The target here is a protein-tyrosine-phosphatase from Micrococcales, and the sequence below may be only one domain of it. Enzymes of this class remove phosphate groups from tyrosine residues. The binder is a nanobody, a single antibody domain that recognizes its target mainly through three loops, CDR1 to CDR3. Both chains are numbered straight through from their first residue, so the binder numbers won't match the usual antibody schemes.

Target sequence: MHTFSILTVCSGNICRSPLAEQLLRVGLASWPQIQLASAGTIGLTGQGMPAQAADLSRHFGGDPSAHVAQELTEQHVQSANLVFAMSREHRRAIVELVPRAIRYTFTIREFARLVADLTDDDLDEAAALPIDDLVGRLSTLIGLAASQRGAVAPLVSADDDDVVDPYRRSDEVYVESAQQLVPAINAVTALFHRAATVQPK
Starting nanobody, the first template: QVQLQESGGGLVQAGGSLRLSCAASAALSDFDSVGWYRQAPGKERAAAAAAFSNGGTIAADSVKGRFTISRDNAKNTVYLQMNSLKPEDTAVYYCAALPVSNPNYKYWGQGTQVTVSS

Predicted structure:
Amino acid sequence: MHTFSILTVCSGNICRSPLAEQLLRVGLASWPQIQLASAGTIGLTGQGMPAQAADLSRHFGGDPSAHVAQELTEQHVQSANLVFAMSREHRRAIVELVPRAIRYTFTIREFARLVADLTDDDLDEAAALPIDDLVGRLSTLIGLAASQRGAVAPLVSADDDDVVDPYRRSDEVYVESAQQLVPAINAVTALFHRAATVQPK
Amino acid sequence: QVQLQESGGGLVQAGGSLRLSCAASAALSDFDSVGWYRQAPGKERAAAAAAFSNGGTIAADSVKGRFTISRDNAKNTVYLQMNSLKPEDTAVYYCAALPVSNPNYKYWGQGTQVTVSS
């Protein structure tokens, strides 16, 4: 079966990356060909999500109940079509583990920033593929996002591509983490929906 | 450039209520998220509550059950209803909005002072 696999990555795989995985699963539920997974660069193997992170997932329609943290492996990265790091440090760790992954690894906020102003005219490559070639259409988005790195205005702050780590921090940090992550999730899912449905001009 | 204008701050007795308003110069549909941050004296600005375009809202545990964020799309206005106010809620309250077109950027209001007396 031809699938498009997405991997989300943070440190512990208990807060940010499982939340991202679960919310992407909700937003992309229309397409069973899209496979979601998450892992941690220093994964807290076997642990579930802390209550605050699980509550955020439920609040936005996710299901945290089955999550079991795992440590990131080379095989996880090699098997993914697209990798979303929760921070620039995680992106660096992924690329150090699998150097060729630089071509398909972004921070999720970086990706959202790079694609924010894309129009249907920018989706010509996806539109040239049959509507039922979902994996092919979504695969065009990786190169499209990468091409935007030279075209999109620079960050005001380098940290703007990071989702703050809320683990063992105040509830205000959990609110900030969600305010950073949820819009990025929405940008990804909106772009994927557009790529899946866009018609040739 | 989007303008955000807060109002509704002031002095209130502990246990009292206030309703903050944030009027946006653009449609609220232009934003993925709107929220309220606060900065108490000597502290960093911290997120108190946020609302998202899908209808979800979140609040910090320190204000959960007491503060409610809401919005009126017809008036391009975001509200923060603050009940059961405590002296530790004393802060400058800032409205923030994250545009769909640049989700990493935040527009900020100028802030409104809330002072809760014992």
């Amino acid at each position: 079966m031809h699938t498009f696999s997405i991997l989300t990555v943070c440190s512990g795989n208990i807060c940010r990356s499982p939340l991202a995985e679960q919310l992407l699963r909700v937003g992309l539920a229309s397409w069973p060909q899209i496979q979601l997974a998450s892992a941690g660069t220093i994964g807290l193997t076997g642990q579930g999500m802390p209550a605050q992170a699980a509550d955020l997932s439920r609040h936005f329609g996710g299901d945290p109940s089955a999550h079991v943290a795992q440590e990131l492996t080379e095989q996880h990265v090699q098997s993914a079509n697209l990798v979303f790091a929760m921070s620039r440090e995680h992106r660096r760790a992924i690329v150090e583990l699998v150097p060729r992954a630089i071509r398909y690894t972004f921070t999720i906020r970086e990706f959202a920033r790079l694609v924010a102003d894309l129009t249907d005219d920018d989706l010509d490559e996806a539109a040239a593929l049959p509507i039922d070639d979902l994996v092919g259409r979504l695969s065009t988005l990786i190169g499209l996002a990468a091409s935007q790195r030279g075209a999109v205005a620079p960050l005001v702050s380098a940290d703007d591509d990071d989702v703050v780590d809320p683990y063992r921090r105040s509830d205000e940090v959990y609110v900030e983490s969600a305010q950073q992550l949820v819009p990025a999730i929405n940008a990804v899912t909106a772009l994927f929906h557009r790529a899946a449905t866009v018609q040739p001009k | 450039q989007v303008q955000l204008q807060e109002s509704g701050g002031g002095l209130v007795q502990a246990g009292g209520s206030l309703r903050l308003s944030c009027a946006a110069s653009a449609a609220l549909s232009d934003f993925d998220s709107v929220g309220w941050y606060r900065q108490a004296p000597g502290k960093e600005r911290a997120a108190a509550a946020a609302a998202f375009s899908n209808g979800g809202t979140i609040a910090a545990d320190s204000v959960k059950g007491r503060f409610t964020i809401s919005r009126d799309n017809a008036k391009n206005t975001v509200y923060l209803q603050m009940n059961s106010l405590k002296p530790e809620d004393t802060a400058v309250y800032y409205c923030a909005a994250l545009p769909v077109s640049n989700p990493n950027y935040k527009y900020w209001g100028q802030g409104t002072q809330v002072t809760v007396s014992s």

The site on the target is mostly helical. One stretch runs from D171 to N186 and mixes acids (D171, E172, E176) with a polar Q179 and greasy V175, V182 and P183. Beside it lie H59 and F60, and further along come R109, R113, A112 and A116, the neighboring D117, and the acidic pair D160 and D161. In the starting pose, the binder's CDR2 covered F60 and the middle of the long helix, CDR1 sat near Q179 and P183, and CDR3 reached the arginines and the acidic pair. Some framework residues also joined in, with A46, A60, D61 and S62 lying along D171 and E172.

Keep in mind that everything below, poses and verdicts alike, came out of a computer model, and nobody has tested any of it at the bench.

The first step made three substitutions together: G35→N in CDR1, and S53→N and A59→G in CDR2. In the template all three sat at the fringe, with G35 just reaching target Q179, S53 near N186 and A59 near V175. The triple variant was predicted to bind far less avidly than the template, which stayed as it was. The model couldn't place the new residues with any confidence, so there are no new contacts to read. One possible reason is bulk at position 35, where glycine has no side chain and asparagine has to fit one in, but the three changes can't be separated.

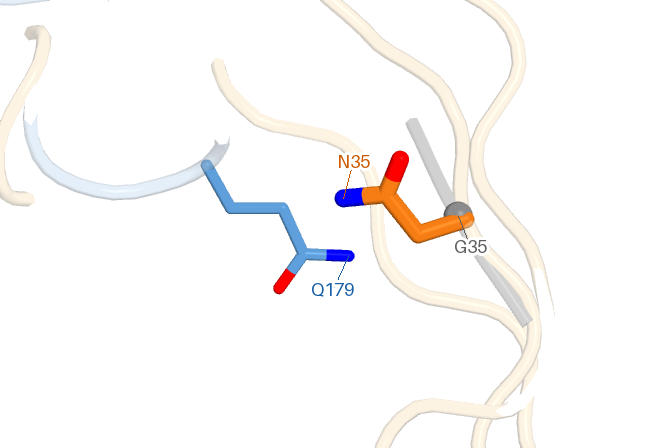
Close-up of G35→N, with the old side chain in gray, the new one in orange and target residue Q179 in blue. In every panel, a dashed line is a polar contact in that particular model; the text goes by what most predictions agree on, which may be fewer bonds.

The second step paired S33→Q in CDR1 with S101→V in CDR3. S33 hydrogen-bonded to target Q179, while S101 only brushed A116 and D117. In the double variant, the interaction with the target was predicted to be greatly weakened, and the template was kept. Again no trustworthy placement came back. Glutamine is much longer than serine and may have been too big for a spot already close to the target, though S101→V could share the blame.

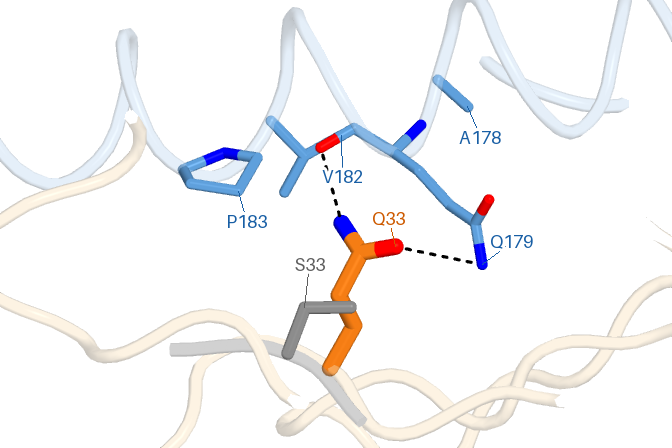
Close-up of S33→Q, with target residues A178, Q179, V182 and P183.

Next came S33→V alone, replacing the same serine and its hydrogen bond to Q179. Relative to the template, S33→V seemed to disfavor complex formation in the model, by a clear but not drastic margin, so it was dropped. V33 rested against Q179 and P183 instead. Nearby, the binder's Y37 and K106 both picked up contacts with E176, but A47 lost its contact with E176 and L98 lost Q179. The likely reason is polarity: valine can't hydrogen-bond, so a polar partner was swapped for a greasy one beside a polar glutamine.

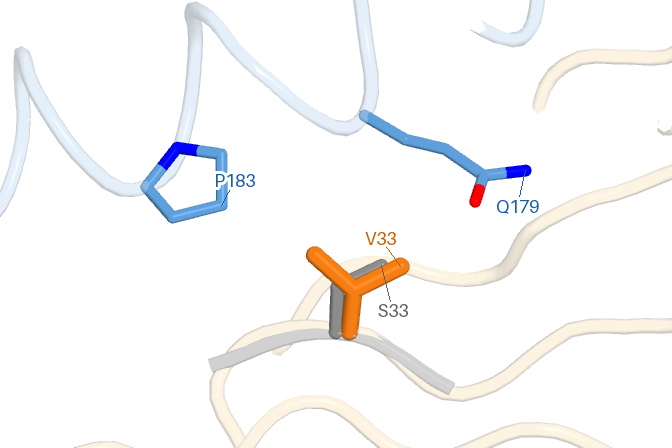
Close-up of S33→V, with target residues Q179 and P183.

The following step combined A50→T and T57→Y in CDR2 with N104→D in CDR3. A50 lay against Q179. T57 hydrogen-bonded to H59 through its backbone, not its side chain. N104 was busy: its side chain hydrogen-bonded to the backbone of R109 and D160 and to D161, and it also lay against R109. This triple variant was likely, by prediction, to bind far less avidly than the template, and it wasn't carried forward. The pose was too uncertain to give new contacts. N104→D puts a negative charge next to the acids D160 and D161, which may have hurt, but the other two changes came along with it.

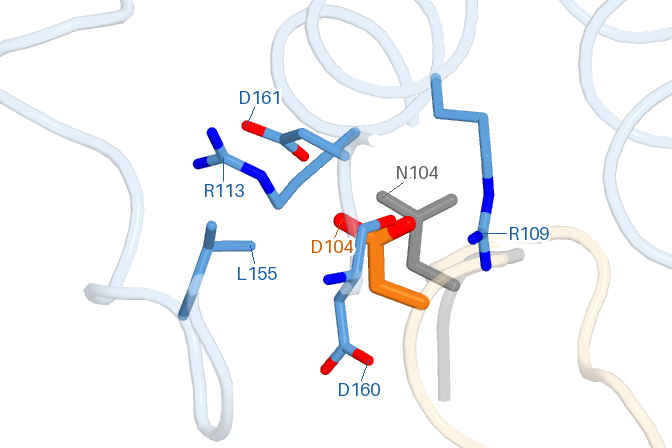
Close-up of N104→D, the variant laid onto the earlier design's pose, with target residues R109, R113, L155, D160 and D161.

Position 104 changed again in the next step, this time N104→R, together with P103→Y in CDR3 and A59→F in CDR2. N104 had the contacts just described, P103 rested on A112, and A59 grazed V175. The interaction with the target was predicted to be much weaker in this variant, and the template stood. No reliable pose emerged. All three new side chains are larger than the old ones, so crowding is a fair guess, but nothing here says which one mattered most.

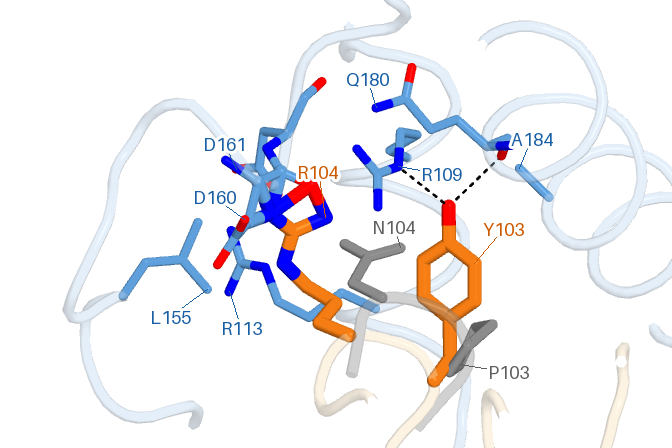
Close-up of N104→R and P103→Y, with target residues R109, R113, L155, D160, D161, Q180 and A184.

S101→K was a single substitution in CDR3, at the serine that only skimmed A116 and D117. Relative to the template, it seemed to leave predicted complex formation about unchanged, and the template was retained. K101 still only skimmed the same two residues. Lysine and D117 carry opposite charges, yet no salt bridge formed in the model, which fits a side chain that mostly points away into water.

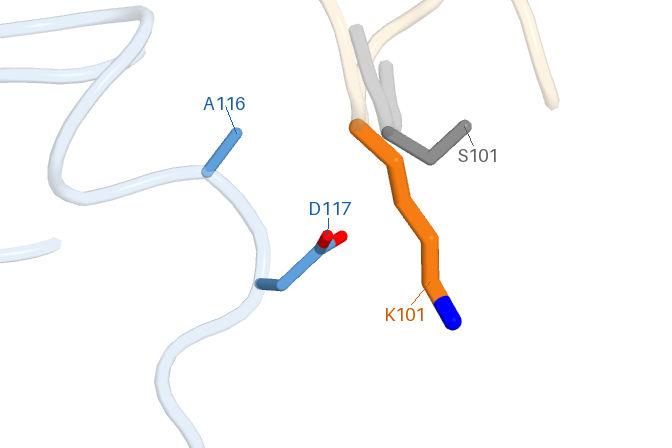
Close-up of S101→K, with target residues A116 and D117.

The next step brought three substitutions: D32→E in CDR1, A50→G in CDR2 and N102→R in CDR3. D32 leaned on P183, A50 lay against Q179, and N102 was just within reach of A116. The triple variant was likely to bind far more avidly than the template, according to the model, and it became the new template. E32 kept P183 and added N186, including a hydrogen bond. G50 now only grazed Q179, and R102 only grazed V156. Y37 shifted from Q179 toward E176, P103 gained R113, and S33 lost its hydrogen bond to Q179. Glutamate has the same charge as aspartate on a longer side chain, which may be how it reached N186. Still, the gain belongs to the trio, since no single change was isolated.

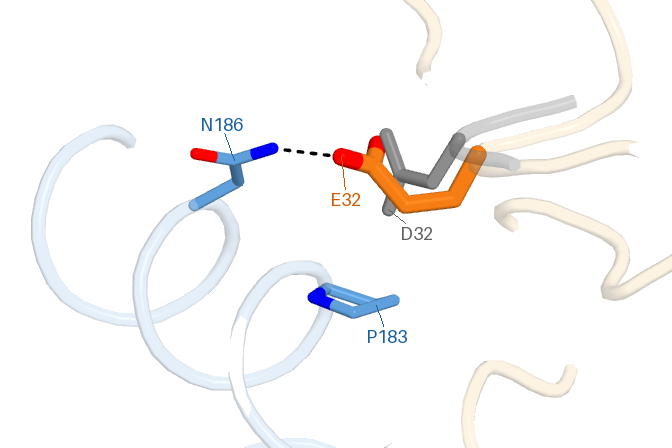
Close-up of D32→E, with target residues P183 and N186.

On this new template, S33→D and G35→N in CDR1 were combined with A59→D in CDR2. S33 now sat loosely by Q179 and P183, G35 by Q179, and A59 by V175. In this variant, the interaction with the target was predicted to be strongly weakened, so nothing was carried over. The new side chains had no dependable placement. Two added aspartates bring negative charge toward a helix that already carries D171, E172 and E176, so repulsion is plausible, though N35 may have contributed too.

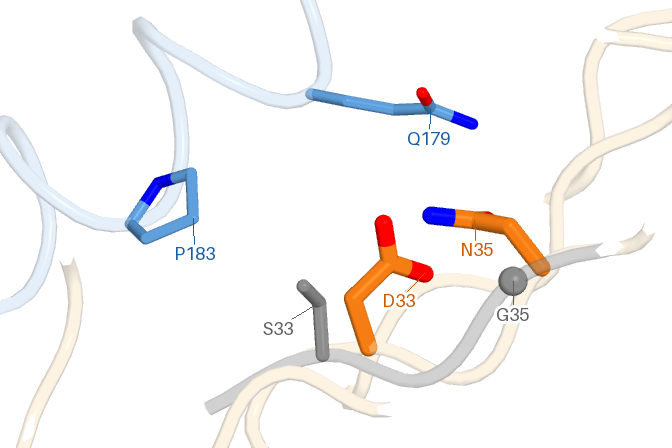
Close-up of G35→N and S33→D, with target residues Q179 and P183.

L98→Y was next, in CDR3. In the current template, L98 nestled against P183. Relative to that template, L98→Y seemed to disfavor complex formation in the predictions, by a clear margin, and the leucine stayed. Y98 moved over to Q179. F52 traded P183 for A178, and I58 lost F60. The tyrosine is bulkier and has a polar end, so it probably disturbed a greasy cluster that the leucine had suited.

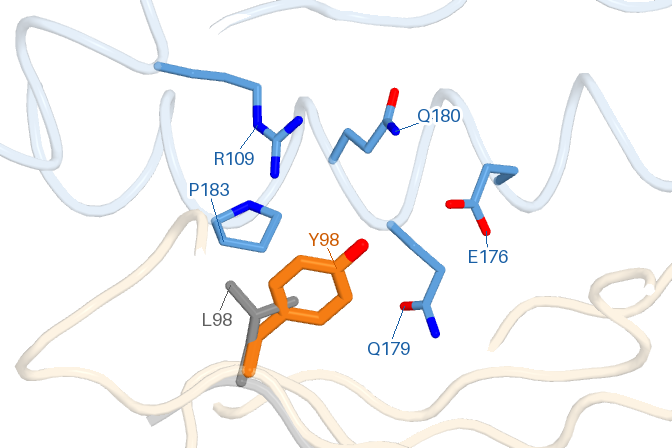
Close-up of L98→Y, with target residues R109, E176, Q179, Q180 and P183.

Then came I58→W in CDR2, where the isoleucine was tucked among L56, F60 and V175. The I58→W variant was likely to bind far less avidly than the template in the model's view, and the template was unchanged. No pose was solid enough to read. Tryptophan is greasy too, so size is the more likely problem: it is much larger than isoleucine, and the space between those residues looks limited.

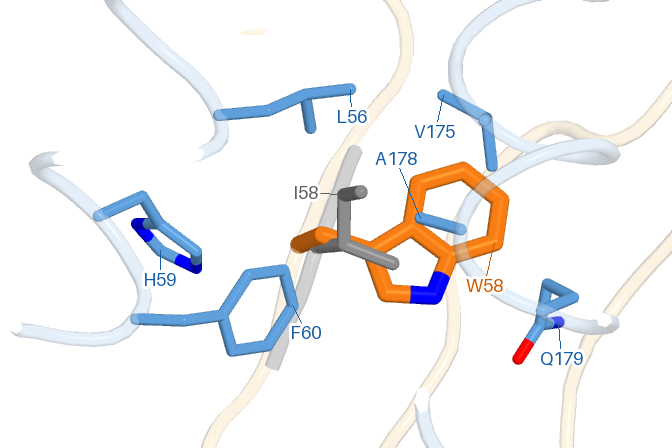
Close-up of I58→W, the variant laid onto the earlier design's pose, with target residues L56, H59, F60, V175, A178 and Q179.

A further triple substitution joined E32→F in CDR1, A59→V in CDR2 and P103→D in CDR3. E32 touched P183 and N186 and hydrogen-bonded to N186, A59 lightly met V175, and P103 rested on A112, R113 and A116. In this variant, the interaction with the target was predicted to be greatly weakened, and the template held. The whole binder shifted, and none of the three new residues kept a stable contact. P103→D places a charge where the proline had met two alanines, which may be part of it, but the three effects are tangled together.

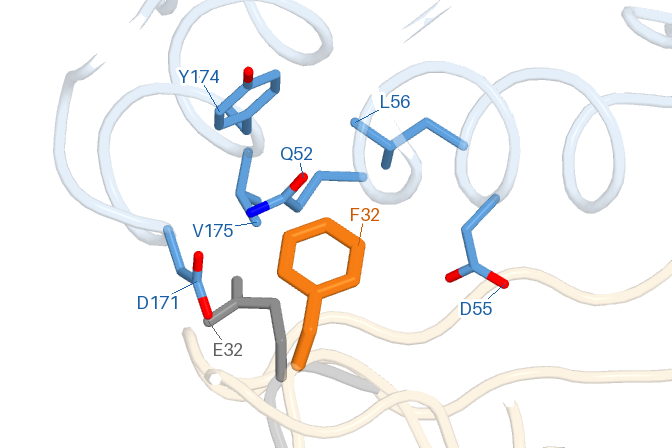
Close-up of E32→F, the old binder laid onto the new pose, with target residues Q52, D55, L56, D171, Y174 and V175.

The next step paired S33→N in CDR1 with F52→Y in CDR2. S33 had only loose contact with Q179 and P183, while F52 was a main greasy anchor against F60, Q179, V182 and P183. Relative to the template, the pair seemed to disfavor complex formation strongly, again as a prediction, and neither change was kept. Oddly, the contacts looked respectable. N33 hydrogen-bonded to the backbone of Q179 and rested on P183, and Y52 hydrogen-bonded to Q179 while losing only P183. Those contacts don't explain so large a drop.

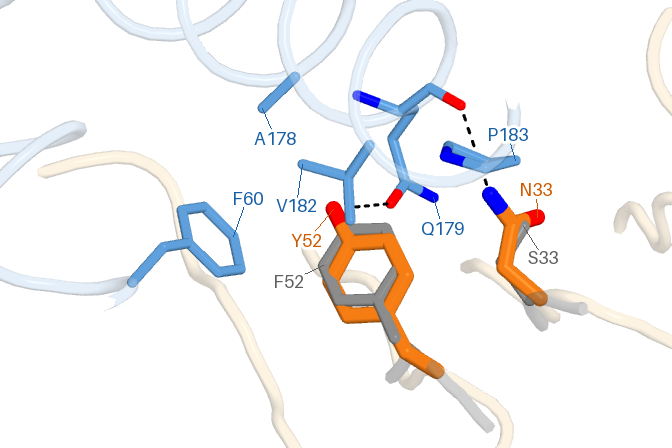
Close-up of F52→Y and S33→N, with target residues F60, A178, Q179, V182 and P183.

G35→T in CDR1, I58→M in CDR2 and N104→Y in CDR3 were made together next. G35 was at the edge of Q179, I58 sat among L56, F60 and V175, and N104 contacted R109, R113 and D160 and hydrogen-bonded to D161. The triple variant was likely to bind far less avidly than the template, by computation, and was discarded. The model gave no firm placement. Tyrosine is far bulkier than asparagine and may not fit among those charged residues, but the other two substitutions could also have cost something.

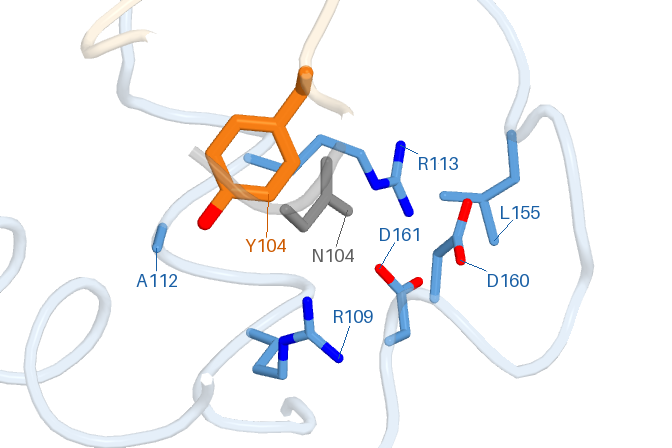
Close-up of N104→Y, the variant laid onto the earlier design's pose, with target residues R109, A112, R113, L155, D160 and D161.

Two glycines changed in the following step: G35→S in CDR1 and G56→V in CDR2. G35 just touched Q179, and G56 had no lasting contact with the target. In this variant, the interaction with the target was predicted to be clearly strengthened, and the pair went into the new template. S35 hydrogen-bonded to Q179, and V56 settled against F60. Both fit simple chemistry, a small polar group by a polar residue and a greasy one by an aromatic ring, but the credit has to be shared.

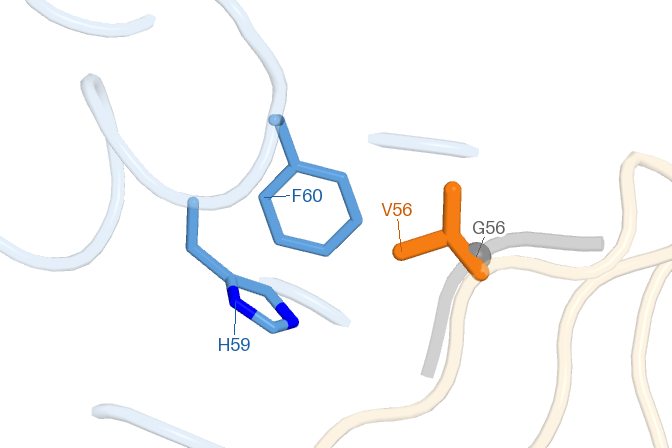
Close-up of G56→V, with target residues H59 and F60.

S101→G returned to the CDR3 serine that lightly touched A116 and D117. Relative to the template, it seemed to disfavor complex formation strongly in the model, and it was rejected. G101 kept only a faint contact with A116. Around it, R102 formed a salt bridge with D117 and S33 regained a hydrogen bond to Q179, while Y37 lost its own bond to Q179 and F52 let go of P183. With so little direct contact at stake, the cause may be the loop itself, since glycine makes a backbone more flexible.

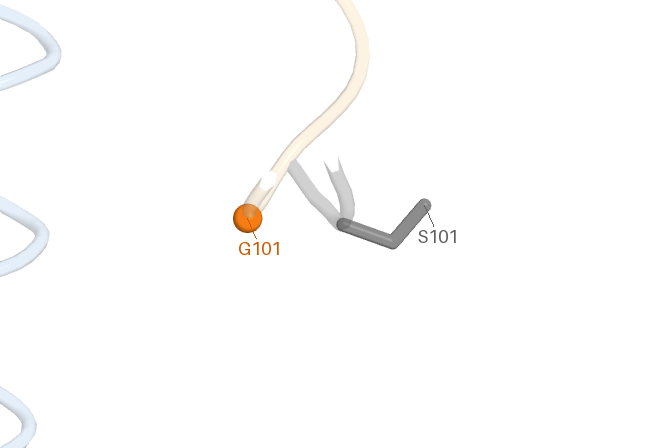
Close-up of S101→G, the old binder laid onto the new pose, with no target residue close enough to be drawn.

I58→L changed the CDR2 isoleucine, which in this template leaned on F60 and V175. The I58→L variant was likely to bind less avidly than the template, as predicted, with a plain rather than large loss, so I58 remained. L58 actually touched more residues: L56, H59, F60 and V175. But F52 lost P183, and Y37 lost its hydrogen bond to Q179. Leucine is as greasy as isoleucine but shaped differently, so the fit with its neighbors may have suffered.

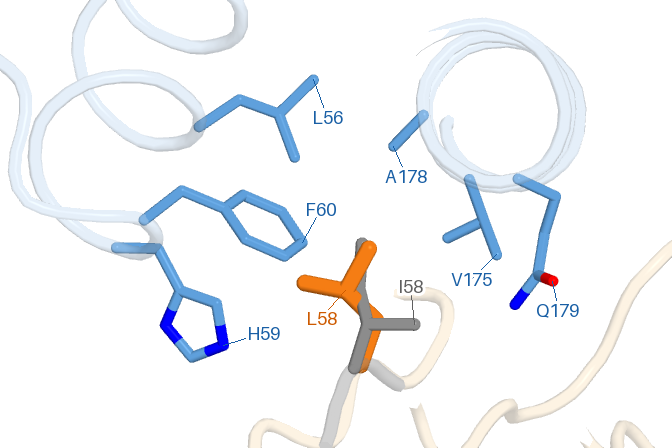
Close-up of I58→L, with target residues L56, H59, F60, V175, A178 and Q179.

E32→F, seen before only in company, was then made alone. E32 touched P183 and N186 and hydrogen-bonded to N186. In the E32→F variant, the interaction with the target was predicted to be much weaker, and the glutamate stayed. F32 still lay against both residues, but the hydrogen bond to N186 was gone, as was Y37's bond to Q179. Phenylalanine can't replace glutamate's polar contact with N186, which is the likeliest reason.

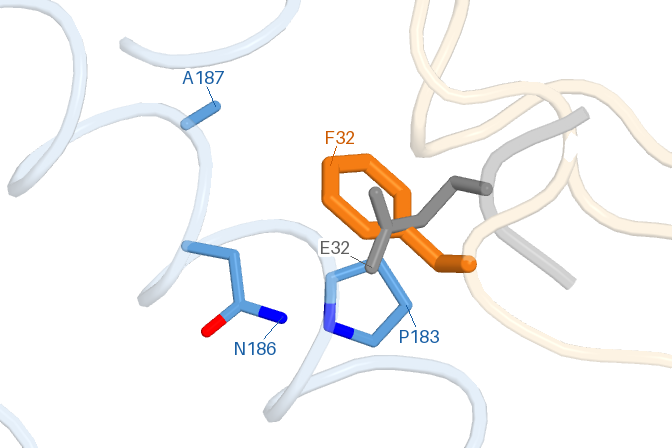
Close-up of E32→F, with target residues P183, N186 and A187.

S33→N was also made alone, in CDR1, where S33 had no lasting contact with the target in the current template. Relative to the template, S33→N seemed to favor complex formation, a clear predicted gain, and it was adopted. N33 only just reached Q179, and S35 lost its hydrogen bond there, so the contacts don't account for the improvement. The same substitution had fallen far behind alongside F52→Y, which casts some suspicion on that tyrosine, although the template had changed in between.

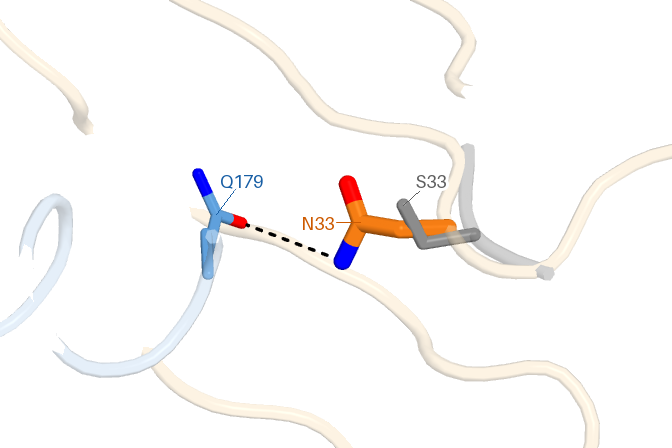
Close-up of S33→N, with target residue Q179.

That was the last step, and its variant is the best design overall, predicted to bind far better than the start. It carries D32→E, S33→N, G35→S, A50→G, G56→V and N102→R.

Final design: QVQLQESGGGLVQAGGSLRLSCAASAALSDFENVSWYRQAPGKERAAAAGAFSNGVTIAADSVKGRFTISRDNAKNTVYLQMNSLKPEDTAVYYCAALPVSRPNYKYWGQGTQVTVSS

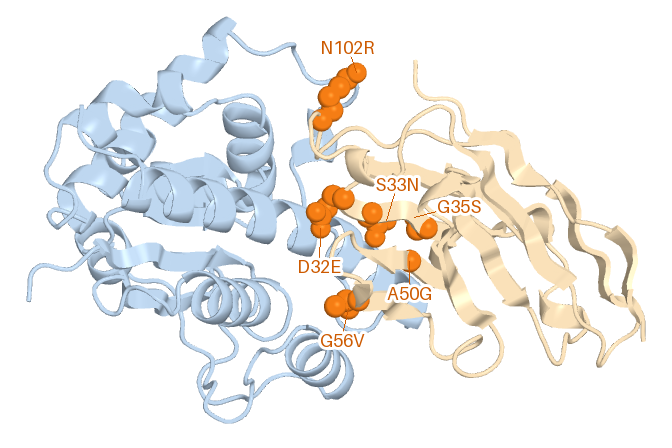
The whole final complex, with the target in pale blue, the binder in pale orange and the side chains that differ from the start as orange spheres.

So what does this target seem to want? The predictions favor a greasy CDR2 against F60, V175, V182 and P183. Keep F52 and I58. Leucine at 58 cost something and tryptophan a lot, while methionine there and tyrosine at 52 failed only in combinations. Valine at 56 looks helpful, though it arrived with S35. In CDR3, leucine at 98 suited P183 better than tyrosine did.

In CDR1, the predictions favor glutamate at 32, by N186. Phenylalanine there lost badly on its own, while the advantage over aspartate comes only from a trio. Position 33 did well with asparagine and worse with valine; glutamine and aspartate failed in company. At 35, serine was in a winning pair, whereas asparagine and threonine appeared only in losing groups, so small looks safer.

N104 reaches R109, D160 and D161 at once. Aspartate, arginine and tyrosine all went with large losses there, always alongside other changes, so I'd leave the asparagine alone, and P103 beside it for the same reason. S101 hardly meets the target and tolerated lysine, but not glycine. Every replacement of A59 was also in a losing group.

Finally, respect the acids on the long helix. K106 pairs with E176 in the final model, while the binder's D61 sits near D171 with the same charge. That spot was never varied, so whether changing it would help is an open question. In general, avoid adding negative charge here without a clear partner, and avoid oversized side chains where the fit is already close.